Student: A glutamate on one of the target's helices lies right against the nanobody's CDR3 loop. The target is the small subunit of bacterial exodeoxyribonuclease VII: MKEKESLASKIRKLEKIVDKLGQNPEIEEALELYETGVKTATSIRKYLESAQTKIRVLTADGEKTVEADKLGRKE

The starting nanobody is: DVQLVESGGGVVQPGGSLRLSCVASGYDLDLFTVGWYRQAPGKEREKVAHIDIFSNTEYADSAKGRFTISRDESKNTVYLQMNSLRPEDTAAYYCRAERGFLRTAYWGQGTLVTVSS

Backbone model:
Amino acid sequence: MKEKESLASKIRKLEKIVDKLGQNPEIEEALELYETGVKTATSIRKYLESAQTKIRVLTADGEKTVEADKLGRKE
Amino acid sequence: DVQLVESGGGVVQPGGSLRLSCVASGYDLDLFTVGWYRQAPGKEREKVAHIDIFSNTEYADSAKGRFTISRDESKNTVYLQMNSLRPEDTAAYYCRAERGFLRTAYWGQGTLVTVSS
């Protein structure tokens, strides 16, 4: 199974895009970079939201093991 | 402008393997959706596989399970690993790079793959 692009790789891509935008590209190139930059930033945000959700589940699962009746146990 | 050069084609026996390379110059290929297309004699050009800027892949039914598209950012290159080759895979293979906003697309010149016993 192939893994999706890593967070580090996504960040490097966004940094590259920002650097290219800072070089005063022609308007057409700037539009392509902007579109790609928005997509990359969205991908990073989704990645972080997924990681945050995993942390919440792990914390809640551990808390459910100790105080399950207080947190509402997922079945 | 980005320029694409394919390589790795050749003559191979049925069941064999080849790895095609699409090397880009002039711009960063990891900012493009990149696809492999093929055209057999007398047929229309068809998509084989693509890899988007986040490395998500898609394959034509004819390629699933046998071909793998991948990219190497450090070499500005996209690969097509072709395994279990069949005579019907005989075609000219083309690399295509596309950006989504303005839908600008670039094509390589192609590399010939011949699968024959």

How should I read its mutations?

Tutor: That glutamate is E32, with numbering sequential along each chain rather than by an antibody scheme. Every structure and change in binding here is computed, and none is measured. Each step is compared with the parent, the best design so far.

Student: The first step is F54→Y in CDR2, where phenylalanine rests against the target's K39, T40 and S43. What happens?

Tutor: The predicted effect is negative. The complex cannot be modelled with confidence, so the contacts offer no explanation.

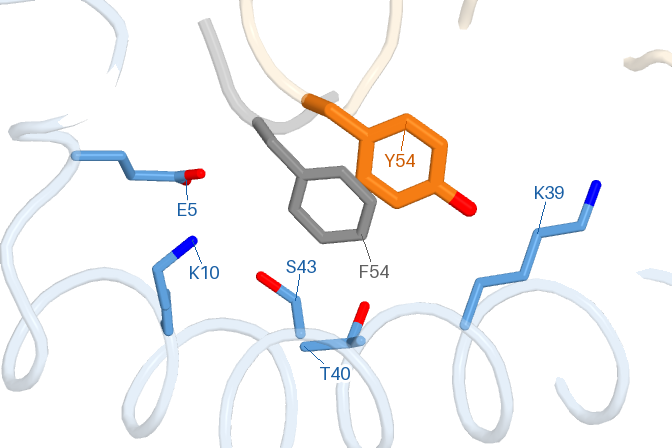
F54→Y near target K39, T40 and S43, with the old side chain gray, the new one orange and target residues blue. Each close-up shows one of several predicted models, with close polar atoms joined by dashes; the discussion ignores those that don't recur across predictions.

Student: And D30→Y in CDR1? The aspartate forms salt bridges with the target's K13 and K16, plus a backbone hydrogen bond to K13.

Tutor: That is predicted to diminish binding, again with no reliable arrangement. Tyrosine probably cannot replace a negative charge between lysines.

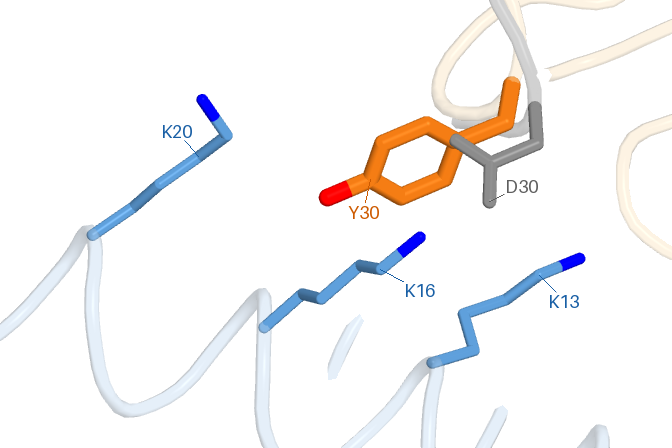
D30→Y near target K13, K16 and K20.

Student: Next, F54→D comes with R103→K. F54 lies against K39, T40 and S43, while R103, in CDR3, only grazes E32.

Tutor: Predicted affinity is higher, and this becomes the parent. K103 still grazes E32, and D54 sits near the like-charged target E5. The binder's I53 gains contact with T36 and K39, and its framework E73 hydrogen-bonds to S9, though D30 loses its backbone bond to K13. CDR2 may settle differently, but neither mutation can be credited alone.

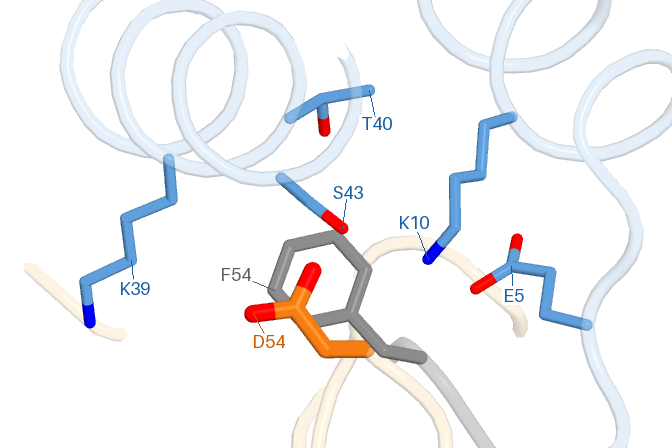
F54→D near target E5, K39, T40 and S43.

Student: What about G100→S in CDR3? The glycine's backbone hydrogen-bonds to E32.

Tutor: It is predicted to be beneficial and is carried forward. Serine keeps that bond and adds one to the target's T36, although the binder's Y27 no longer rests against E29. The small hydroxyl plausibly supplies a polar contact without crowding the helix.

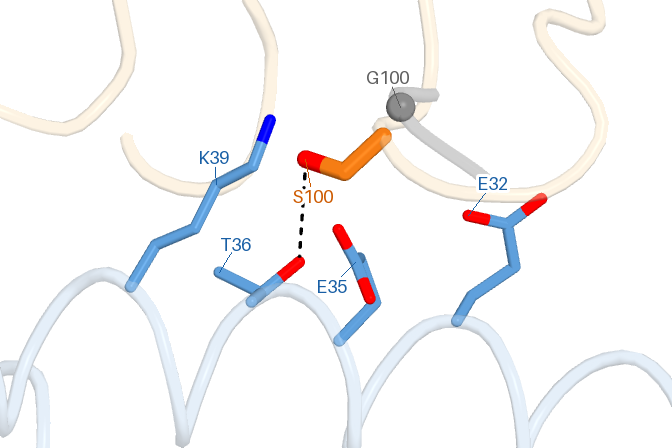
G100→S near target E32, E35 and T36.

Student: Its neighbour R99 makes a salt bridge with the target's E29 and leans on E32. How does R99→L fare?

Tutor: It is predicted to be severely damaging. No trustworthy binding mode emerges, but leucine has no charge to offer these glutamates, which is a likely cause.

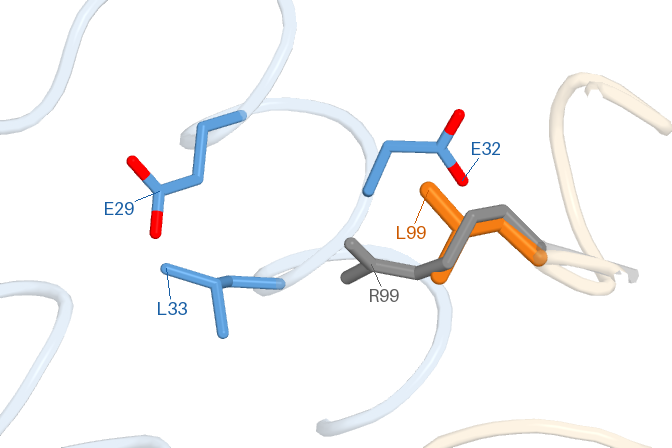
R99→L near target E29, E32 and L33.

Student: Then R99→M, at that same salt bridge, together with S55→A? S55, in CDR2, just brushes the target's E3 and E5.

Tutor: Predicted affinity is much lower. A55 brushes the same residues, and M99 keeps the contact with E32 but loses the bridge to E29. The binder's R71 also comes near K13, another positive charge. The lost bridge is a reasonable suspect, though the pair cannot be separated.

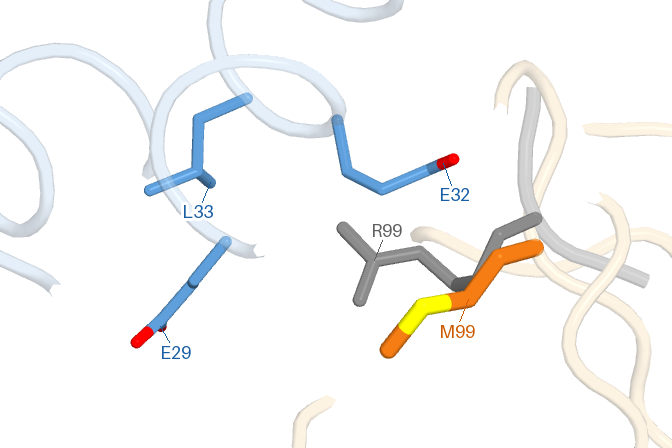
R99→M near target E29, E32 and L33.

Student: F101 in CDR3 lies against the target's L31, E32 and E35, with a backbone bond to E32. What does F101→W do?

Tutor: The predicted effect is strongly negative. Tryptophan retains those contacts, and S100 even gains a hydrogen bond to E35, so the contacts don't explain it. The larger ring may be awkward to accommodate.

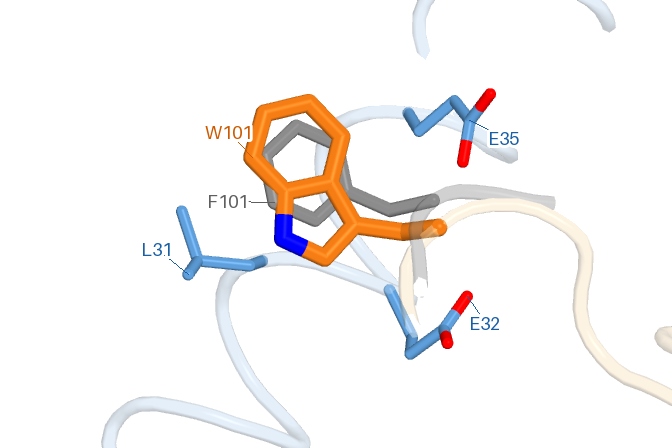
F101→W near target L31, E32 and E35.

Student: And Y27→W in CDR1? The tyrosine sits against the target's K20 and hydrogen-bonds to E29.

Tutor: Expect a steep fall in predicted affinity. Tryptophan holds no lasting contact with the target. Tyrosine seems to have the right reach for placing a ring by the lysine and a hydroxyl by the glutamate.

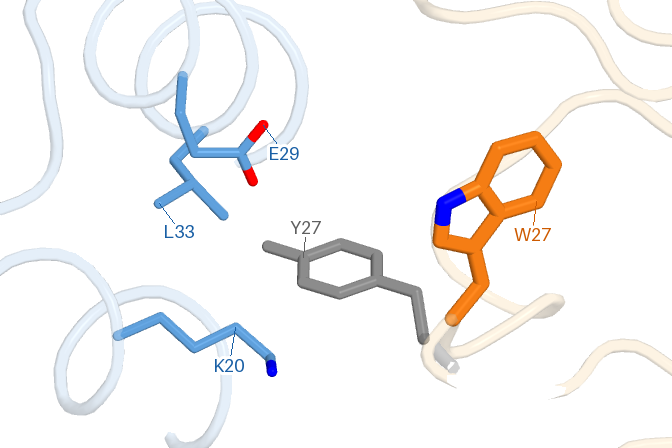
Y27→W near target K20, E29 and L33.

Student: How about R99→Y, where arginine pairs with E29 and touches E32?

Tutor: This is predicted to be highly deleterious, and the binder's placement becomes uncertain. Leucine, methionine and tyrosine differ in shape but all lack a positive charge, suggesting that charge matters here.

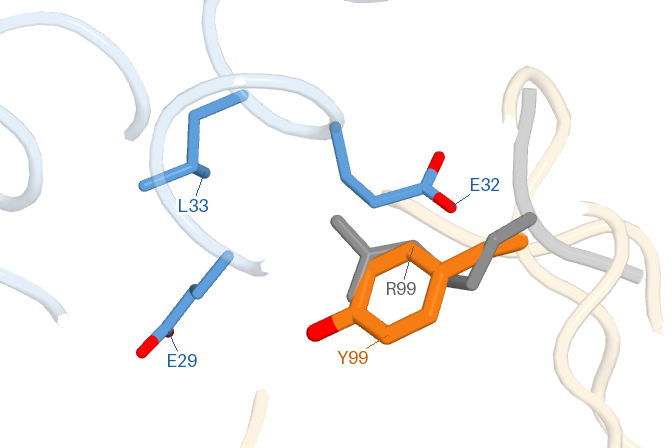
R99→Y near target E29, E32 and L33.

Student: In the current parent, D30 touches K13 and forms a salt bridge with K16. What comes of D30→N?

Tutor: It is predicted to diminish binding sharply, leaving no dependable model of the complex. Asparagine is nearly aspartate's size but neutral, so the negative charge is probably what these lysines favor.

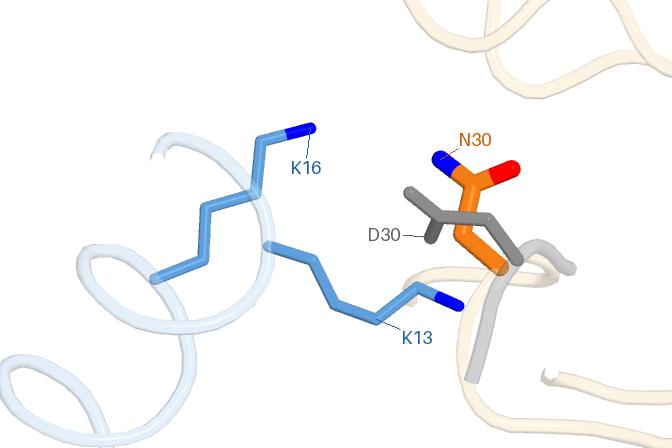
D30→N near target K13 and K16.

Student: Now D54→Y. The aspartate only skims the target's E5, K10, K13, K39, T40 and S43.

Tutor: The mutation is predicted to be very damaging. Tyrosine settles against K39, and D30 regains its backbone bond to K13, so the contacts give no clear reason. Tyrosine has now fared poorly here in both backgrounds.

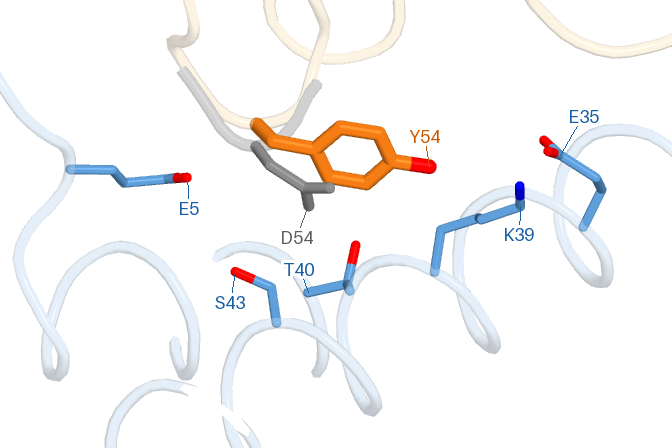
D54→Y near target E5, K39, T40 and S43.

Student: L102 in CDR3 lies along the target's E28 and E32, with a backbone bond to E32. What is the prediction for L102→A?

Tutor: Predicted affinity is lower. Alanine keeps the backbone bond but loses the packing, despite contacts gained elsewhere by Y27 with E29 and S55 with E5. Leucine probably covers the carbon portions of the glutamates, beyond a methyl group's reach.

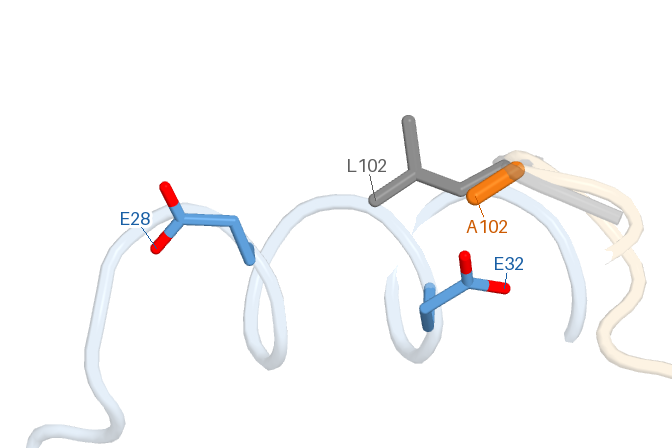
L102→A near target E28 and E32.

Student: And Y27→I, replacing the tyrosine that contacts K20 and bonds to E29?

Tutor: Here the predicted effect is large and negative. Isoleucine makes no stable contact, and the binder's D28 loses its salt bridge to K20, although R99 gains one to E32. Tyrosine may also help hold this stretch of CDR1 in place.

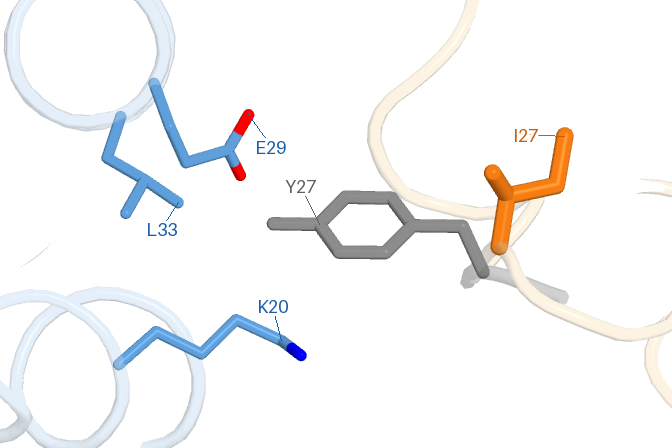
Y27→I near target K20, E29 and L33.

Student: What if Y27→N comes with the binder's L31→I? Besides Y27's contacts with K20 and E29, that involves a CDR1 leucine nestled against the target's K13, I17 and K20.

Tutor: Together they are predicted to be deleterious. N27 scarcely reaches K20, while I31 keeps I17 and exchanges the lysines for T36. Losing the tyrosine's bond to E29 fits the earlier pattern, but either mutation could contribute.

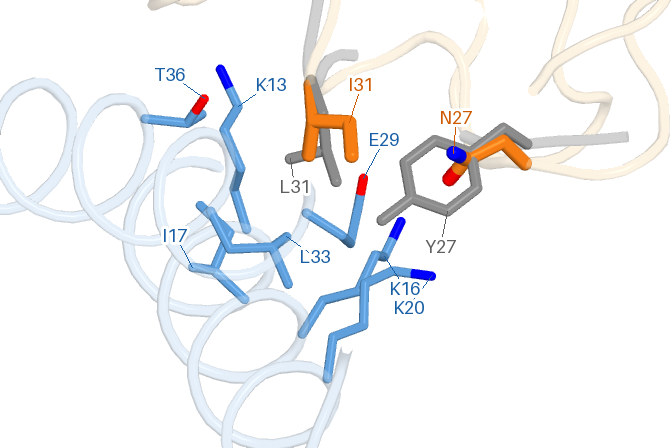
Y27→N and L31→I near target K13, I17, K20, E29 and T36.

Student: What about F101→A, where the ring meets the target's L31, E32 and E35 and the backbone bonds to E32?

Tutor: It is predicted to boost binding, giving a new parent. Alanine preserves all those contacts, and L102 now reaches the target's L31. Given the tryptophan result, a small side chain may let the loop lie more snugly on the helix.

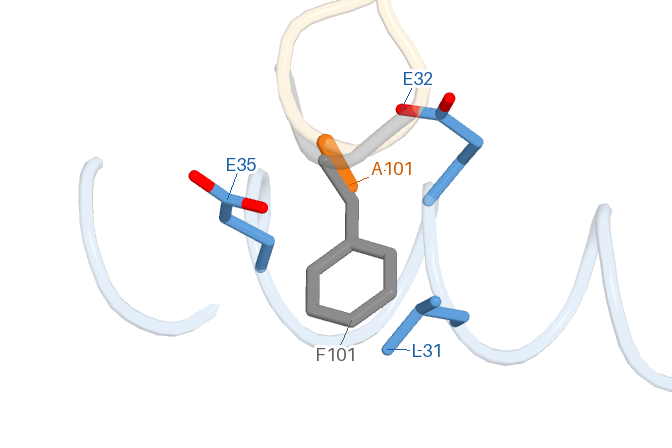
F101→A near target L31, E32 and E35.

Student: And L102→I? The leucine now contacts the target's E28, L31 and E32, and still has its backbone bond to E32.

Tutor: Predicted affinity drops greatly. Isoleucine keeps E28, E32 and the bond, but both it and A101 lose contact with the target's L31. Branching nearer the backbone probably spoils the fit.

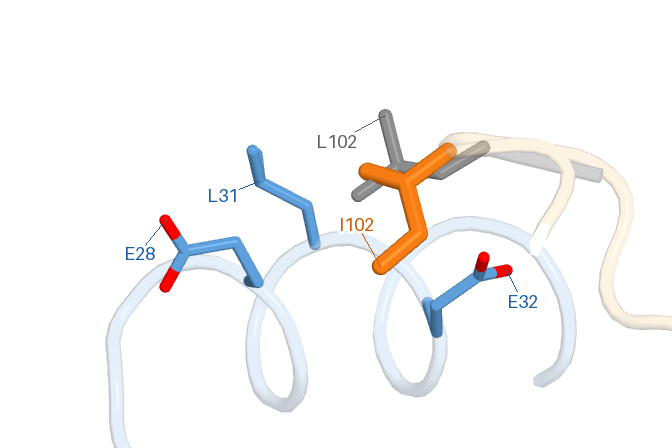
L102→I near target E28, L31 and E32.

Student: Which design is best overall?

Tutor: The one carrying F54→D, G100→S, F101→A and R103→K: DVQLVESGGGVVQPGGSLRLSCVASGYDLDLFTVGWYRQAPGKEREKVAHIDIDSNTEYADSAKGRFTISRDESKNTVYLQMNSLRPEDTAAYYCRAERSALKTAYWGQGTLVTVSS

Its predicted binding is far better than the starting design's, with moderate confidence in the interface. In this model, S100's bond to T36 no longer appears, S55 hydrogen-bonds to the target's K2 and E5, and E73 pairs with R12.

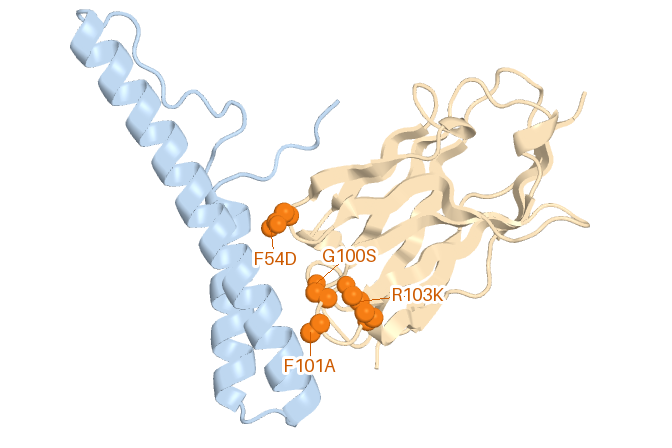
The final complex, with the target pale blue, the binder pale orange and side chains that differ from the start as orange spheres.

Student: So what does this target want from a binder?

Tutor: The predictions favor matching the charges of two patches. The target's K13, K16 and K20 suit an acidic CDR1, with aspartate at 30, beside D28, which was never varied, and the binder's L31. Tyrosine at 27 spans K20 and E29. On the acidic patch, arginine at 99 pairs with E29, while the backbone of positions 100 to 102 bonds to E32. That stretch does best with small serine and alanine followed by leucine, which covers the target's E28, L31 and E32.

They disfavor removing the charge at 30 or 99, replacing Y27, placing tyrosine at 54 or tryptophan at 101, and shortening or rebranching L102. Aspartate at 54 and lysine at 103 are favored as a pair, with their separate contributions unknown.